How does a binder grip a surface where acidic side chains sit beside hydrophobic patches and the exposed backbone of a loop? That is the problem posed by this site on an acyl carrier protein from Actinomycetes, and the binder here is a nanobody. All structures and outcomes below are computed predictions, and none has been measured.

Target sequence: MTIETPTGDSFVDQVSFTIDDLRNLLRDAVGVEDGVDLDGRIEDVPFGDLGYDSLALIEMASHLKRTSGIVIPDDAAAELSSPRAAVEIINAHLADRDRSE

Starting nanobody: QVQLVESGGGLVQAGGSLRLSCAASRRPDSIADMAWFRQAPGKEREFVAKIRWDFGSTTYGDSVKGRFTISRDKGKNTVYLQMDSLKPEDTAVYYCAARTWSSSYTGEEGFDYWGQGTQVTVSS

Folding the sequences together gives this model.
Amino acid sequence: MTIETPTGDSFVDQVSFTIDDLRNLLRDAVGVEDGVDLDGRIEDVPFGDLGYDSLALIEMASHLKRTSGIVIPDDAAAELSSPRAAVEIINAHLADRDRSE
Amino acid sequence: QVQLVESGGGLVQAGGSLRLSCAASRRPDSIADMAWFRQAPGKEREFVAKIRWDFGSTTYGDSVKGRFTISRDKGKNTVYLQMDSLKPEDTAVYYCAARTWSSSYTGEEGFDYWGQGTQVTVSS
């Protein structure tokens, strides 16, 4: 079976954490501030402008670890400036999953 | 070991609906995606839909957008495919599949767990 370049078929790409996954993670872990549209163009909006402070991002990272086992190291967590940055950081650490034994 | 068992296939008239189920034998701790693929006779296996197990995000193949809906019930370790507005070209064996966060391959080769398939036949 050859998976020669299915043009425009990104849903069969290598597994990755997506912006939509982040939207759902934020809703589940923290919730959404009144007036904020997480379904909008949020990728480059700082988390603070979306209503998420550093405690909210800690809660998000904690929830992510509990549900998927993906671990964001503390020094990488300091760089969670925007949804785009978060998606990039999470993808860089997919191999750092921690599952309770 | 995760084992996947599909059910709900059958014969239906064009324009009709079917709901497929895929039960996993145990809760998969490392599963990233559950998906449906289908294969019609003489054709390559085709992606239908996938759902991000933990977060519920969905993706659909172009040929089924707007007609099919993937969902899951995490408590029952089950994924569903609601198929509406069925057409004769939807006739195929439908396979449930799963991949983990450690999967590094694209396409169906990235899916390590597969069911036996369930036949869906849409008559005109």
């Amino acid at each position: 079976m050859t998976i020669e370049t299915p043009t425009g078929d990104s849903f069969v790409d290598q597994v990755s954490f997506t912006i939509d996954d982040l939207r759902n993670l934020l809703r589940d872990a923290v919730g959404v501030e009144d007036g904020v549209d997480l379904d909008g163009r949020i990728e480059d909006v700082p988390f603070g402008d979306l209503g998420y402070d550093s405690l909210a991002l800690i809660e998000m990272a904690s929830h992510l670890k509990r549900t998927s086992g993906i671990v964001i190291p503390d020094d990488a967590a300091a760089e969670l400036s925007s949804p785009r940055a978060a998606v990039e950081i999470i993808n860089a650490h997919l191999a750092d999953r921690d599952r309770s034994e | 070991q995760v084992q996947l068992v599909e059910s709900g296939g059958g014969l239906v008239q064009a324009g009709g609906s079917l709901r497929l189920s895929c039960a996993a034998s145990r809760r998969p701790d490392s599963i990233a995606d559950m998906a449906w693929f289908r294969q019609a006779p003489g054709k390559e296996r085709e992606f239908v839909a996938k759902i991000r197990w933990d977060f519920g995000s969905t993706t659909y193949g172009d040929s089924v957008k707007g007609r099919f809906t993937i969902s899951r019930d995490k408590g029952k370790n089950t994924v569903y495919l609601q198929m509406d507005s069925l057409k004769p070209e939807d006739t195929a064996v439908y396979y449930c599949a799963a991949r983990t966060w450690s999967s590094s391959y694209t396409g169906e080769e990235g899916f390590d767990y597969w069911g036996q398939g369930t036949q869906v036949t849409v008559s005109s």

Numbering is sequential along each chain, with no antibody scheme. Each design mutates the incumbent, the best nanobody so far, and is compared with it.

## S57H and S103G

Ser57 in CDR2 hydrogen-bonds to target Asp21 and Asn24, while Ser103 in CDR3 grazes target Val15. What do S57H and S103G do?

They give a far poorer predicted binder, with no reliable pose. Histidine may not fit where serine made its bonds, though glycine could also loosen CDR3.

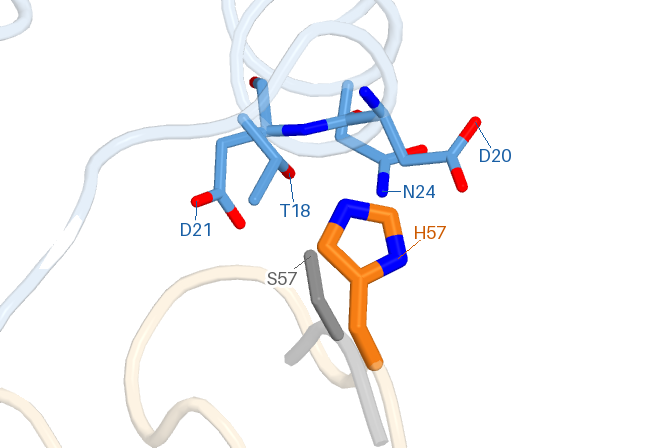
S57H is shown with the old side chain gray, the new one orange, and target Thr18, Asp20, Asp21 and Asn24 blue. Only one of the repeated predictions is pictured each time, with dashes for its possible hydrogen bonds; only those that persist from model to model count as bonds in the text.

## S30G

Ser30 in CDR1 has no consistent target contact. What follows from S30G?

This is a better predicted binder and becomes the incumbent. Gly30 brushes target Ser68 and Arg97, while binder Phe37, Phe47 and Thr106 gain contacts with target Val12, Ser10 and Phe11, respectively. Glycine's flexibility may let the nanobody settle more closely.

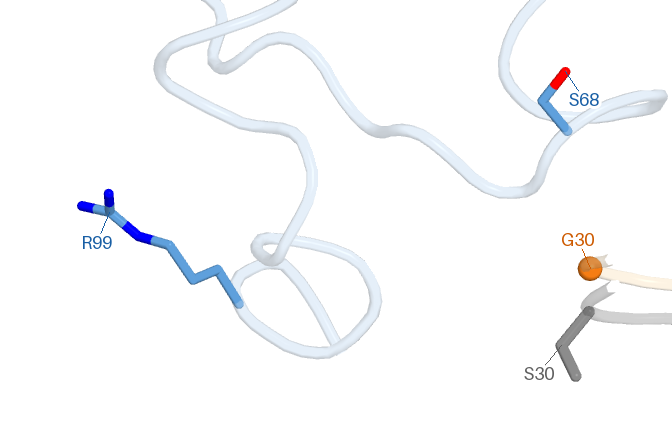
S30G is shown with target Ser68 and Arg99.

## F55Y

Phe55 in CDR2 lies against target Phe17, Asp21, Asn24, Leu25 and Leu64, and its backbone hydrogen-bonds to Asn24. How does F55Y, which adds a hydroxyl, fare?

The design is a poorer predicted binder. Tyr55 gains a hydrogen bond to target Ser68 but leaves Leu64, and binder Phe37 loses target Val12. The new bond may not repay the lost packing.

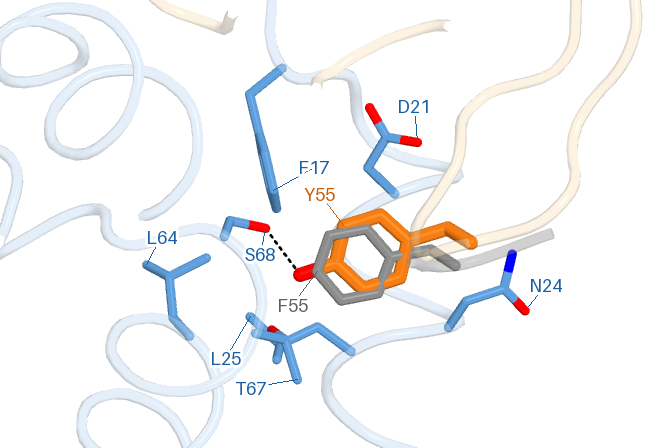
F55Y is shown with target Phe17, Leu25, Leu64 and Ser68.

## R52V and S104F

Arg52 in CDR2 forms a salt bridge with target Asp21 and hydrogen-bonds to the backbone of target Ser16. Ser104 in CDR3 skims target Gln14. What happens with R52V and S104F?

The result is a far poorer predicted binder that cannot be placed with confidence. Valine can make neither of arginine's polar interactions, a likely cause, although the bulky Phe104 may contribute.

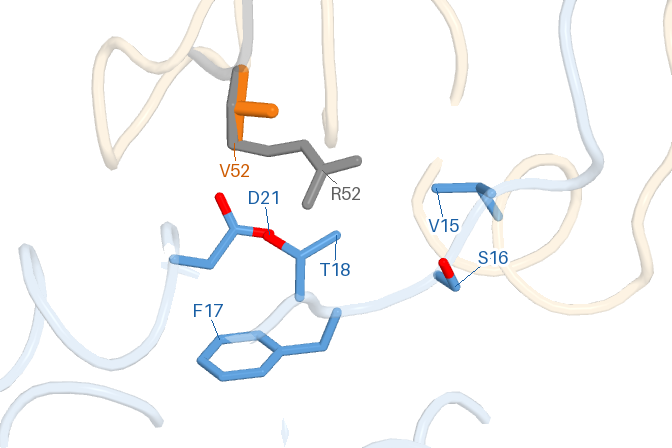
R52V is overlaid on the incumbent's pose beside target Ser16, Phe17 and Asp21.

## F55Y and T100L

Phe55 rests on the target patch around Leu25, and Thr100 in CDR3 lightly touches target Val15. What does F55Y do alongside T100L?

The pair makes a poorer predicted binder. Tyr55 hydrogen-bonds to target Thr67 but loses Leu64, and binder Leu100 still only grazes target Val15. Framework Phe37 and Phe47 lose their hold on the target loop around Val12, which may explain the decline.

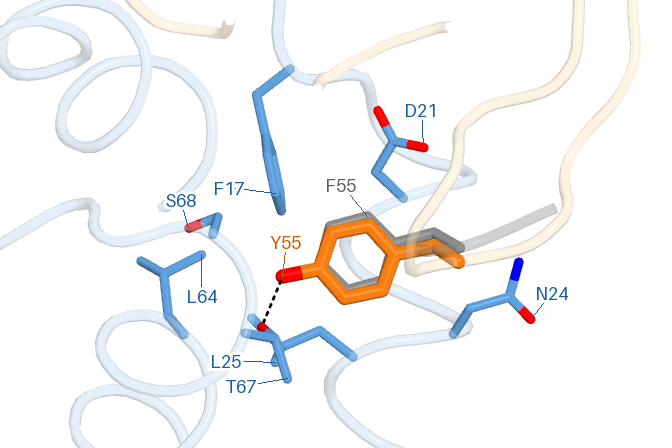
F55Y is shown with target Leu25, Leu64 and Thr67.

## K50M and F55Y

Lys50 in CDR2 sits against target Val12, and Phe55 still covers the target's Leu25 patch. What if K50M accompanies F55Y?

This design is a better predicted binder, and both mutations are carried forward. Met50 keeps the Val12 contact. Tyr55 gives up target Leu64 and the backbone bond to Asn24, while binder Phe37 and Asp54 lose target Val12 and a bond to Ser68, respectively.

The contacts do not explain the gain. Because F55Y alone is poorer, the difference points to methionine, which plausibly suits a nonpolar valine better than charged lysine does.

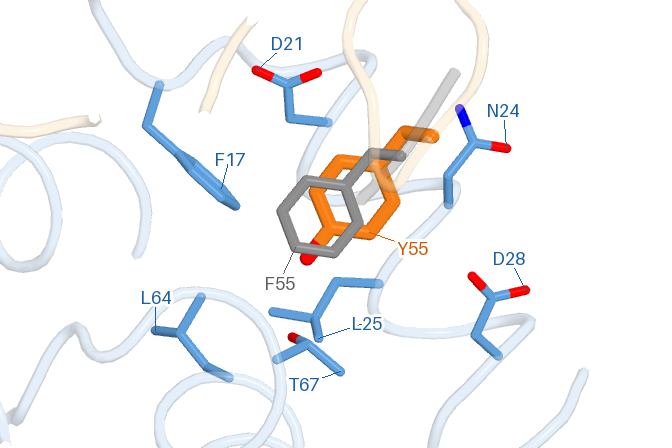
F55Y is shown with target Phe17, Asp21, Asn24 and Leu25.

## R99M

The binder's Arg99, in CDR3, hydrogen-bonds to the backbone of target Asp13 and leans on target Val15. What is the effect of R99M?

It yields a far poorer predicted binder with no dependable pose. Methionine keeps a long side chain but lacks the hydrogen-bond donors and positive charge that this acidic loop probably favors.

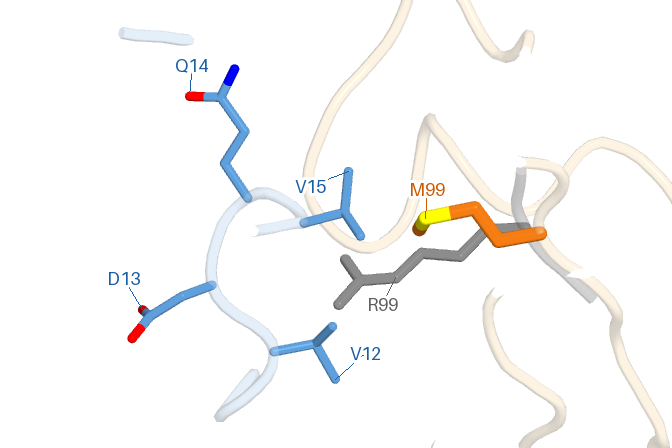
R99M is overlaid on the incumbent's pose beside target Asp13 and Val15.

## Y55L and W101Y

Tyr55 contacts target Phe17, Asp21, Asn24 and Leu25. Trp101 in CDR3 nestles among target Val15, Phe17, Ser68, Ile70 and Leu94. How do Y55L and W101Y compare?

Together they make a far poorer predicted binder, and no convincing pose emerges. Both side chains shrink, probably leaving hydrophobic surface unfilled, but their effects cannot be separated.

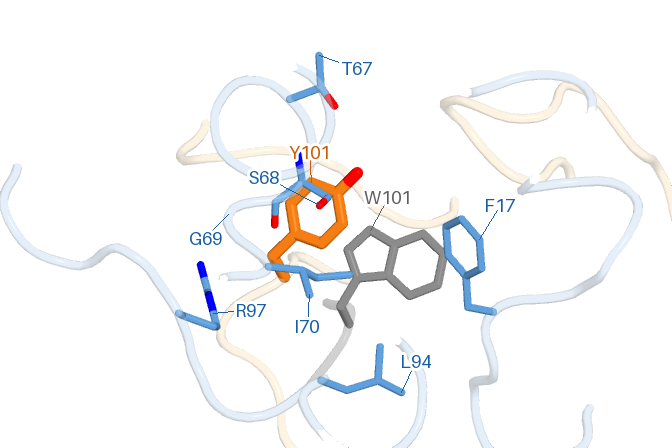
W101Y is overlaid on the incumbent's pose beside target Phe17, Ile70 and Leu94.

## D54E

Asp54 in CDR2 just reaches target Asp28, Thr67 and Ser68. What comes of lengthening it with D54E?

A better predicted binder results and takes over as incumbent. Glu54 rests against target Thr67, and binder Trp101 gains a hydrogen bond to target Ser68, though binder Thr106 loses target Asp13. The extra reach seems to outweigh bringing a negative charge close to target Asp28.

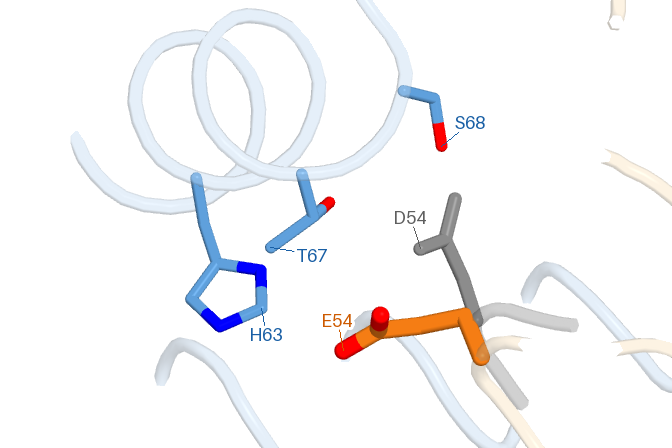
D54E is shown with target His63, Thr67 and Ser68.

## W101Q

Trp101 now combines its bond to target Ser68 with packing on Val15, Phe17, Ile70 and Leu94. What does W101Q do?

It produces a far poorer predicted binder that lacks a trustworthy pose. Glutamine can donate a hydrogen bond but cannot match the broad indole ring. The earlier Tyr101 design also fits a need for that large surface.

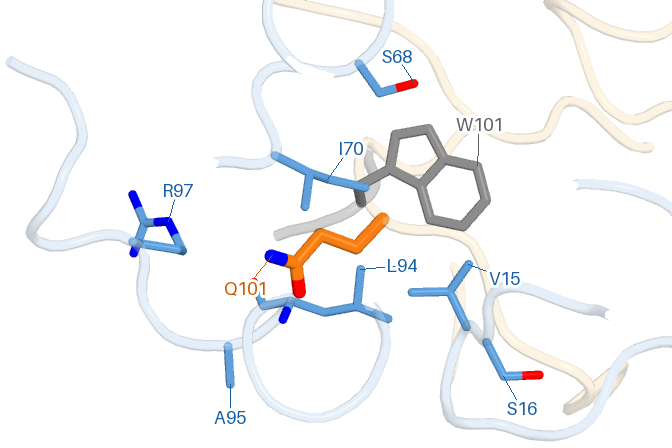
W101Q is overlaid on the incumbent's pose beside target Val15, Ser68, Ile70 and Leu94.

## R52Y

Arg52 still links target Asp21 and the Ser16 backbone. How does R52Y turn out?

This is a far poorer predicted binder, with its placement unresolved. Tyrosine, like valine, cannot form the salt bridge, which suggests that the position depends on arginine's charge and reach.

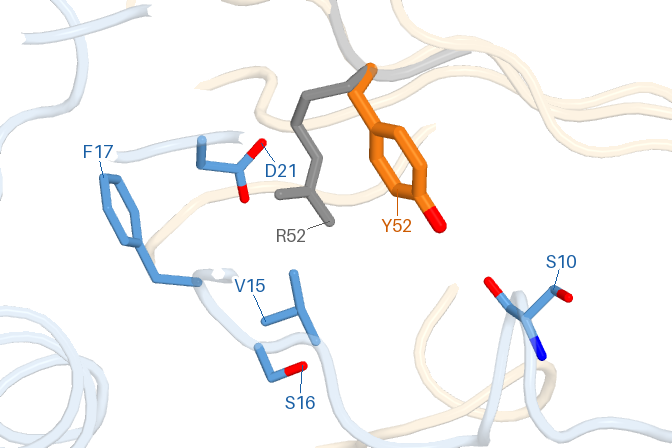
R52Y is overlaid on the incumbent's pose beside target Ser16 and Asp21.

## D29S and Y105R

Asp29 in CDR1 makes no lasting target contact, and Tyr105 in CDR3 lies against target Gln14. Where do D29S and Y105R lead?

They lead to a better predicted binder, the new incumbent. Ser29 also has no steady contact, and Arg105 only brushes target Gln14, so direct contacts offer little explanation. Both mutations make the nanobody more positive, which may suit an acidic target, but neither can be credited alone.

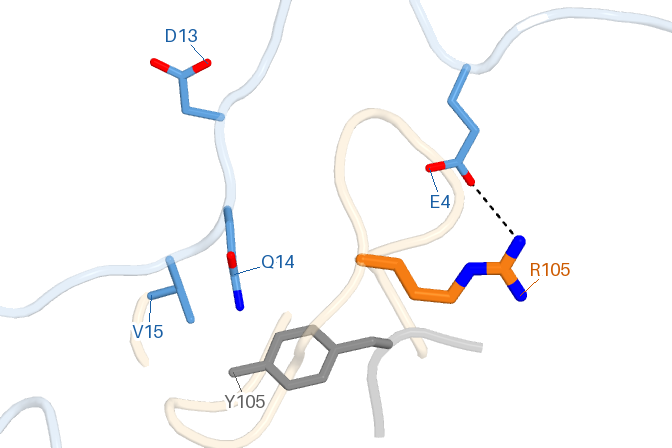
Y105R is shown with target Glu4, Asp13, Gln14 and Val15.

## Y55F and G107D

Tyr55 touches target Asp21, Asn24 and Leu25, while Gly107 in CDR3 shares a backbone-to-backbone hydrogen bond with target Val12. What about Y55F with G107D?

The combination is a far poorer predicted binder. Phe55 keeps the same partners, but Asp107 loses the backbone bond. Binder Ser104 also loses its bond to target Gln14, and binder Thr106 leaves target Phe11, although binder Phe37 regains target Val12. Aspartate may crowd the paired loops, but Y55F could share responsibility.

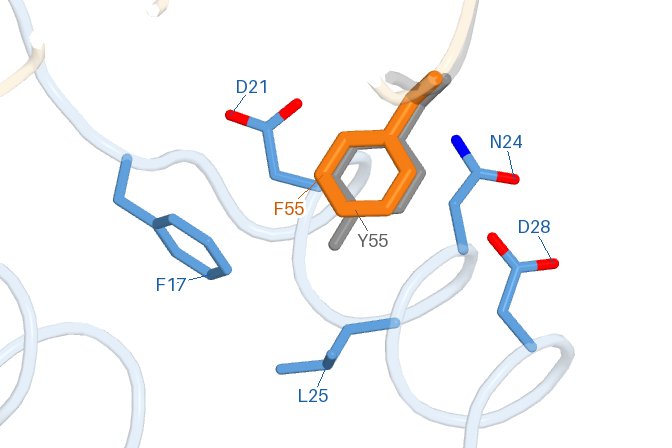
Y55F is shown with target Asp21, Asn24 and Leu25.

## G107P

With Gly107 bonded to the backbone of target Val12, what does G107P do by itself?

The design is a poorer predicted binder. Pro107 has no stable contact, and the pose shifts: binder Phe47, Met50 and Thr59 meet target Phe11, while Met50 leaves target Val12. Proline lacks an amide hydrogen and restricts the backbone, so it probably cannot pair as glycine does.

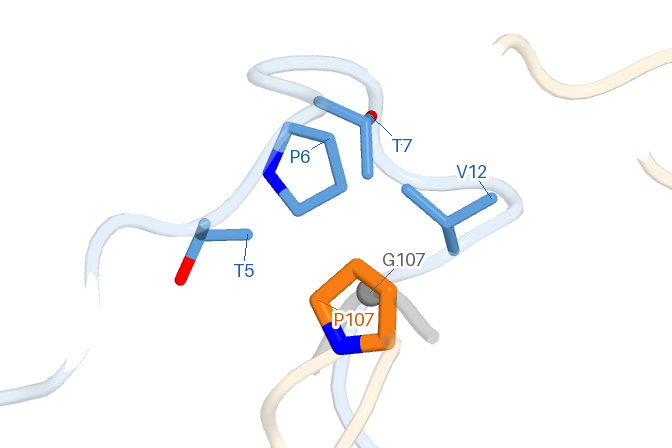
G107P is shown with target Thr5, Pro6, Thr7 and Val12.

## T100P and S103N

In CDR3, Thr100 grazes target Val15, and Ser103 grazes target Gln14 and Val15. How do T100P and S103N fare?

The design is about as good a predicted binder as the incumbent, which stays. Both new residues touch the target only lightly. Binder Ser104 gains packing on target Gln14, while binder Trp101 loses its bond to target Ser68. These peripheral changes may simply balance out.

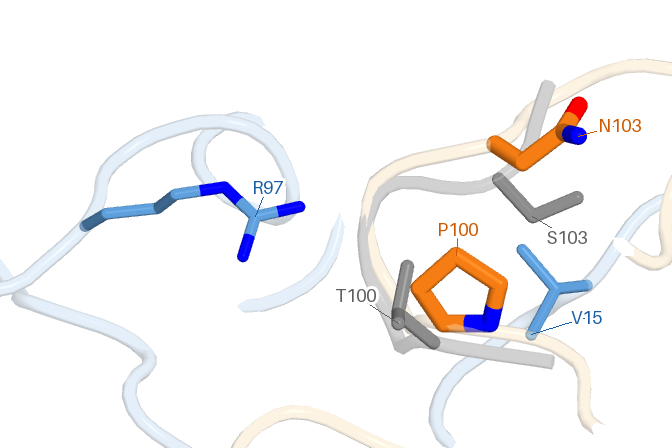
T100P and S103N are shown with target Val15 and Arg97.

## E54F and Y55F

Glu54 lies on target Thr67 near Asp28, and Tyr55 meets target Asp21, Asn24 and Leu25. What results from E54F and Y55F?

The outcome is a far poorer predicted binder. Phe54 keeps target Thr67 without the charge repulsion, and Phe55 adds target Phe17 and a backbone bond to Asn24, so local contacts do not explain it. Farther away, binder Ser104 loses its bond to target Gln14 and binder Thr106 leaves target Phe11. The other Y55F design shows the same losses, so tyrosine may matter in this background, though neither design isolates it.

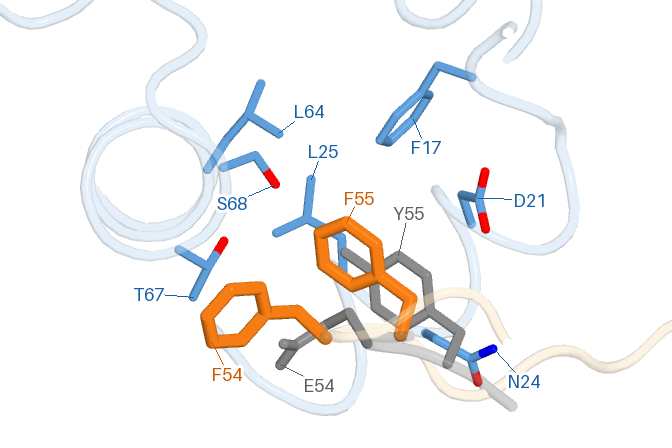
E54F and Y55F are shown with target Phe17, Asn24, Leu25 and Thr67.

## What the target wants

The best design carries D29S, S30G, K50M, D54E, F55Y and Y105R. It is a far better predicted binder than the start, with a confidently modelled interface.

Final sequence: QVQLVESGGGLVQAGGSLRLSCAASRRPSGIADMAWFRQAPGKEREFVAMIRWEYGSTTYGDSVKGRFTISRDKGKNTVYLQMDSLKPEDTAVYYCAARTWSSSRTGEEGFDYWGQGTQVTVSS

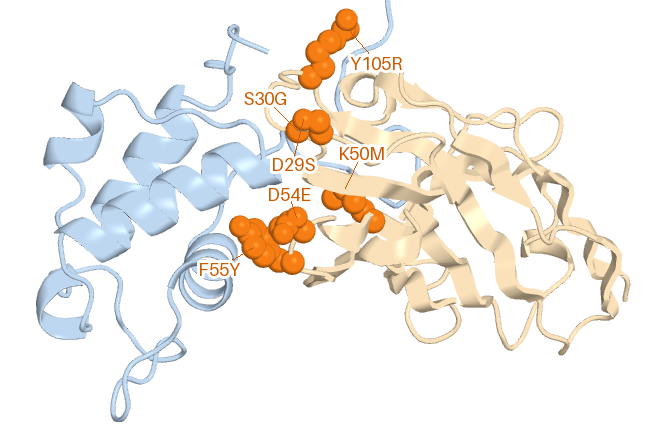
The final complex shows the target in pale blue, the binder in pale orange, and side chains that differ from the start as orange spheres.

The predictions favor keeping three binder side chains: Arg52 for target Asp21 and the Ser16 backbone, Arg99 for the backbone of target Asp13, and Trp101 for the hydrophobic patch of target Val15, Phe17, Ile70 and Leu94. They also favor Gly107, whose backbone pairs with target Val12, with nonpolar binder Phe47, Met50 and Phe111 around that same valine.

At the binder's edges, they favor glutamate at 54, glycine at 30 and possibly a more positive overall charge. An aromatic ring at 55 covers target Leu25, with tyrosine coming out ahead only alongside Met50. They disfavor the uncharged replacements tried at Arg52 and Arg99, smaller side chains at 101, and changes at 107 that break the backbone pairing.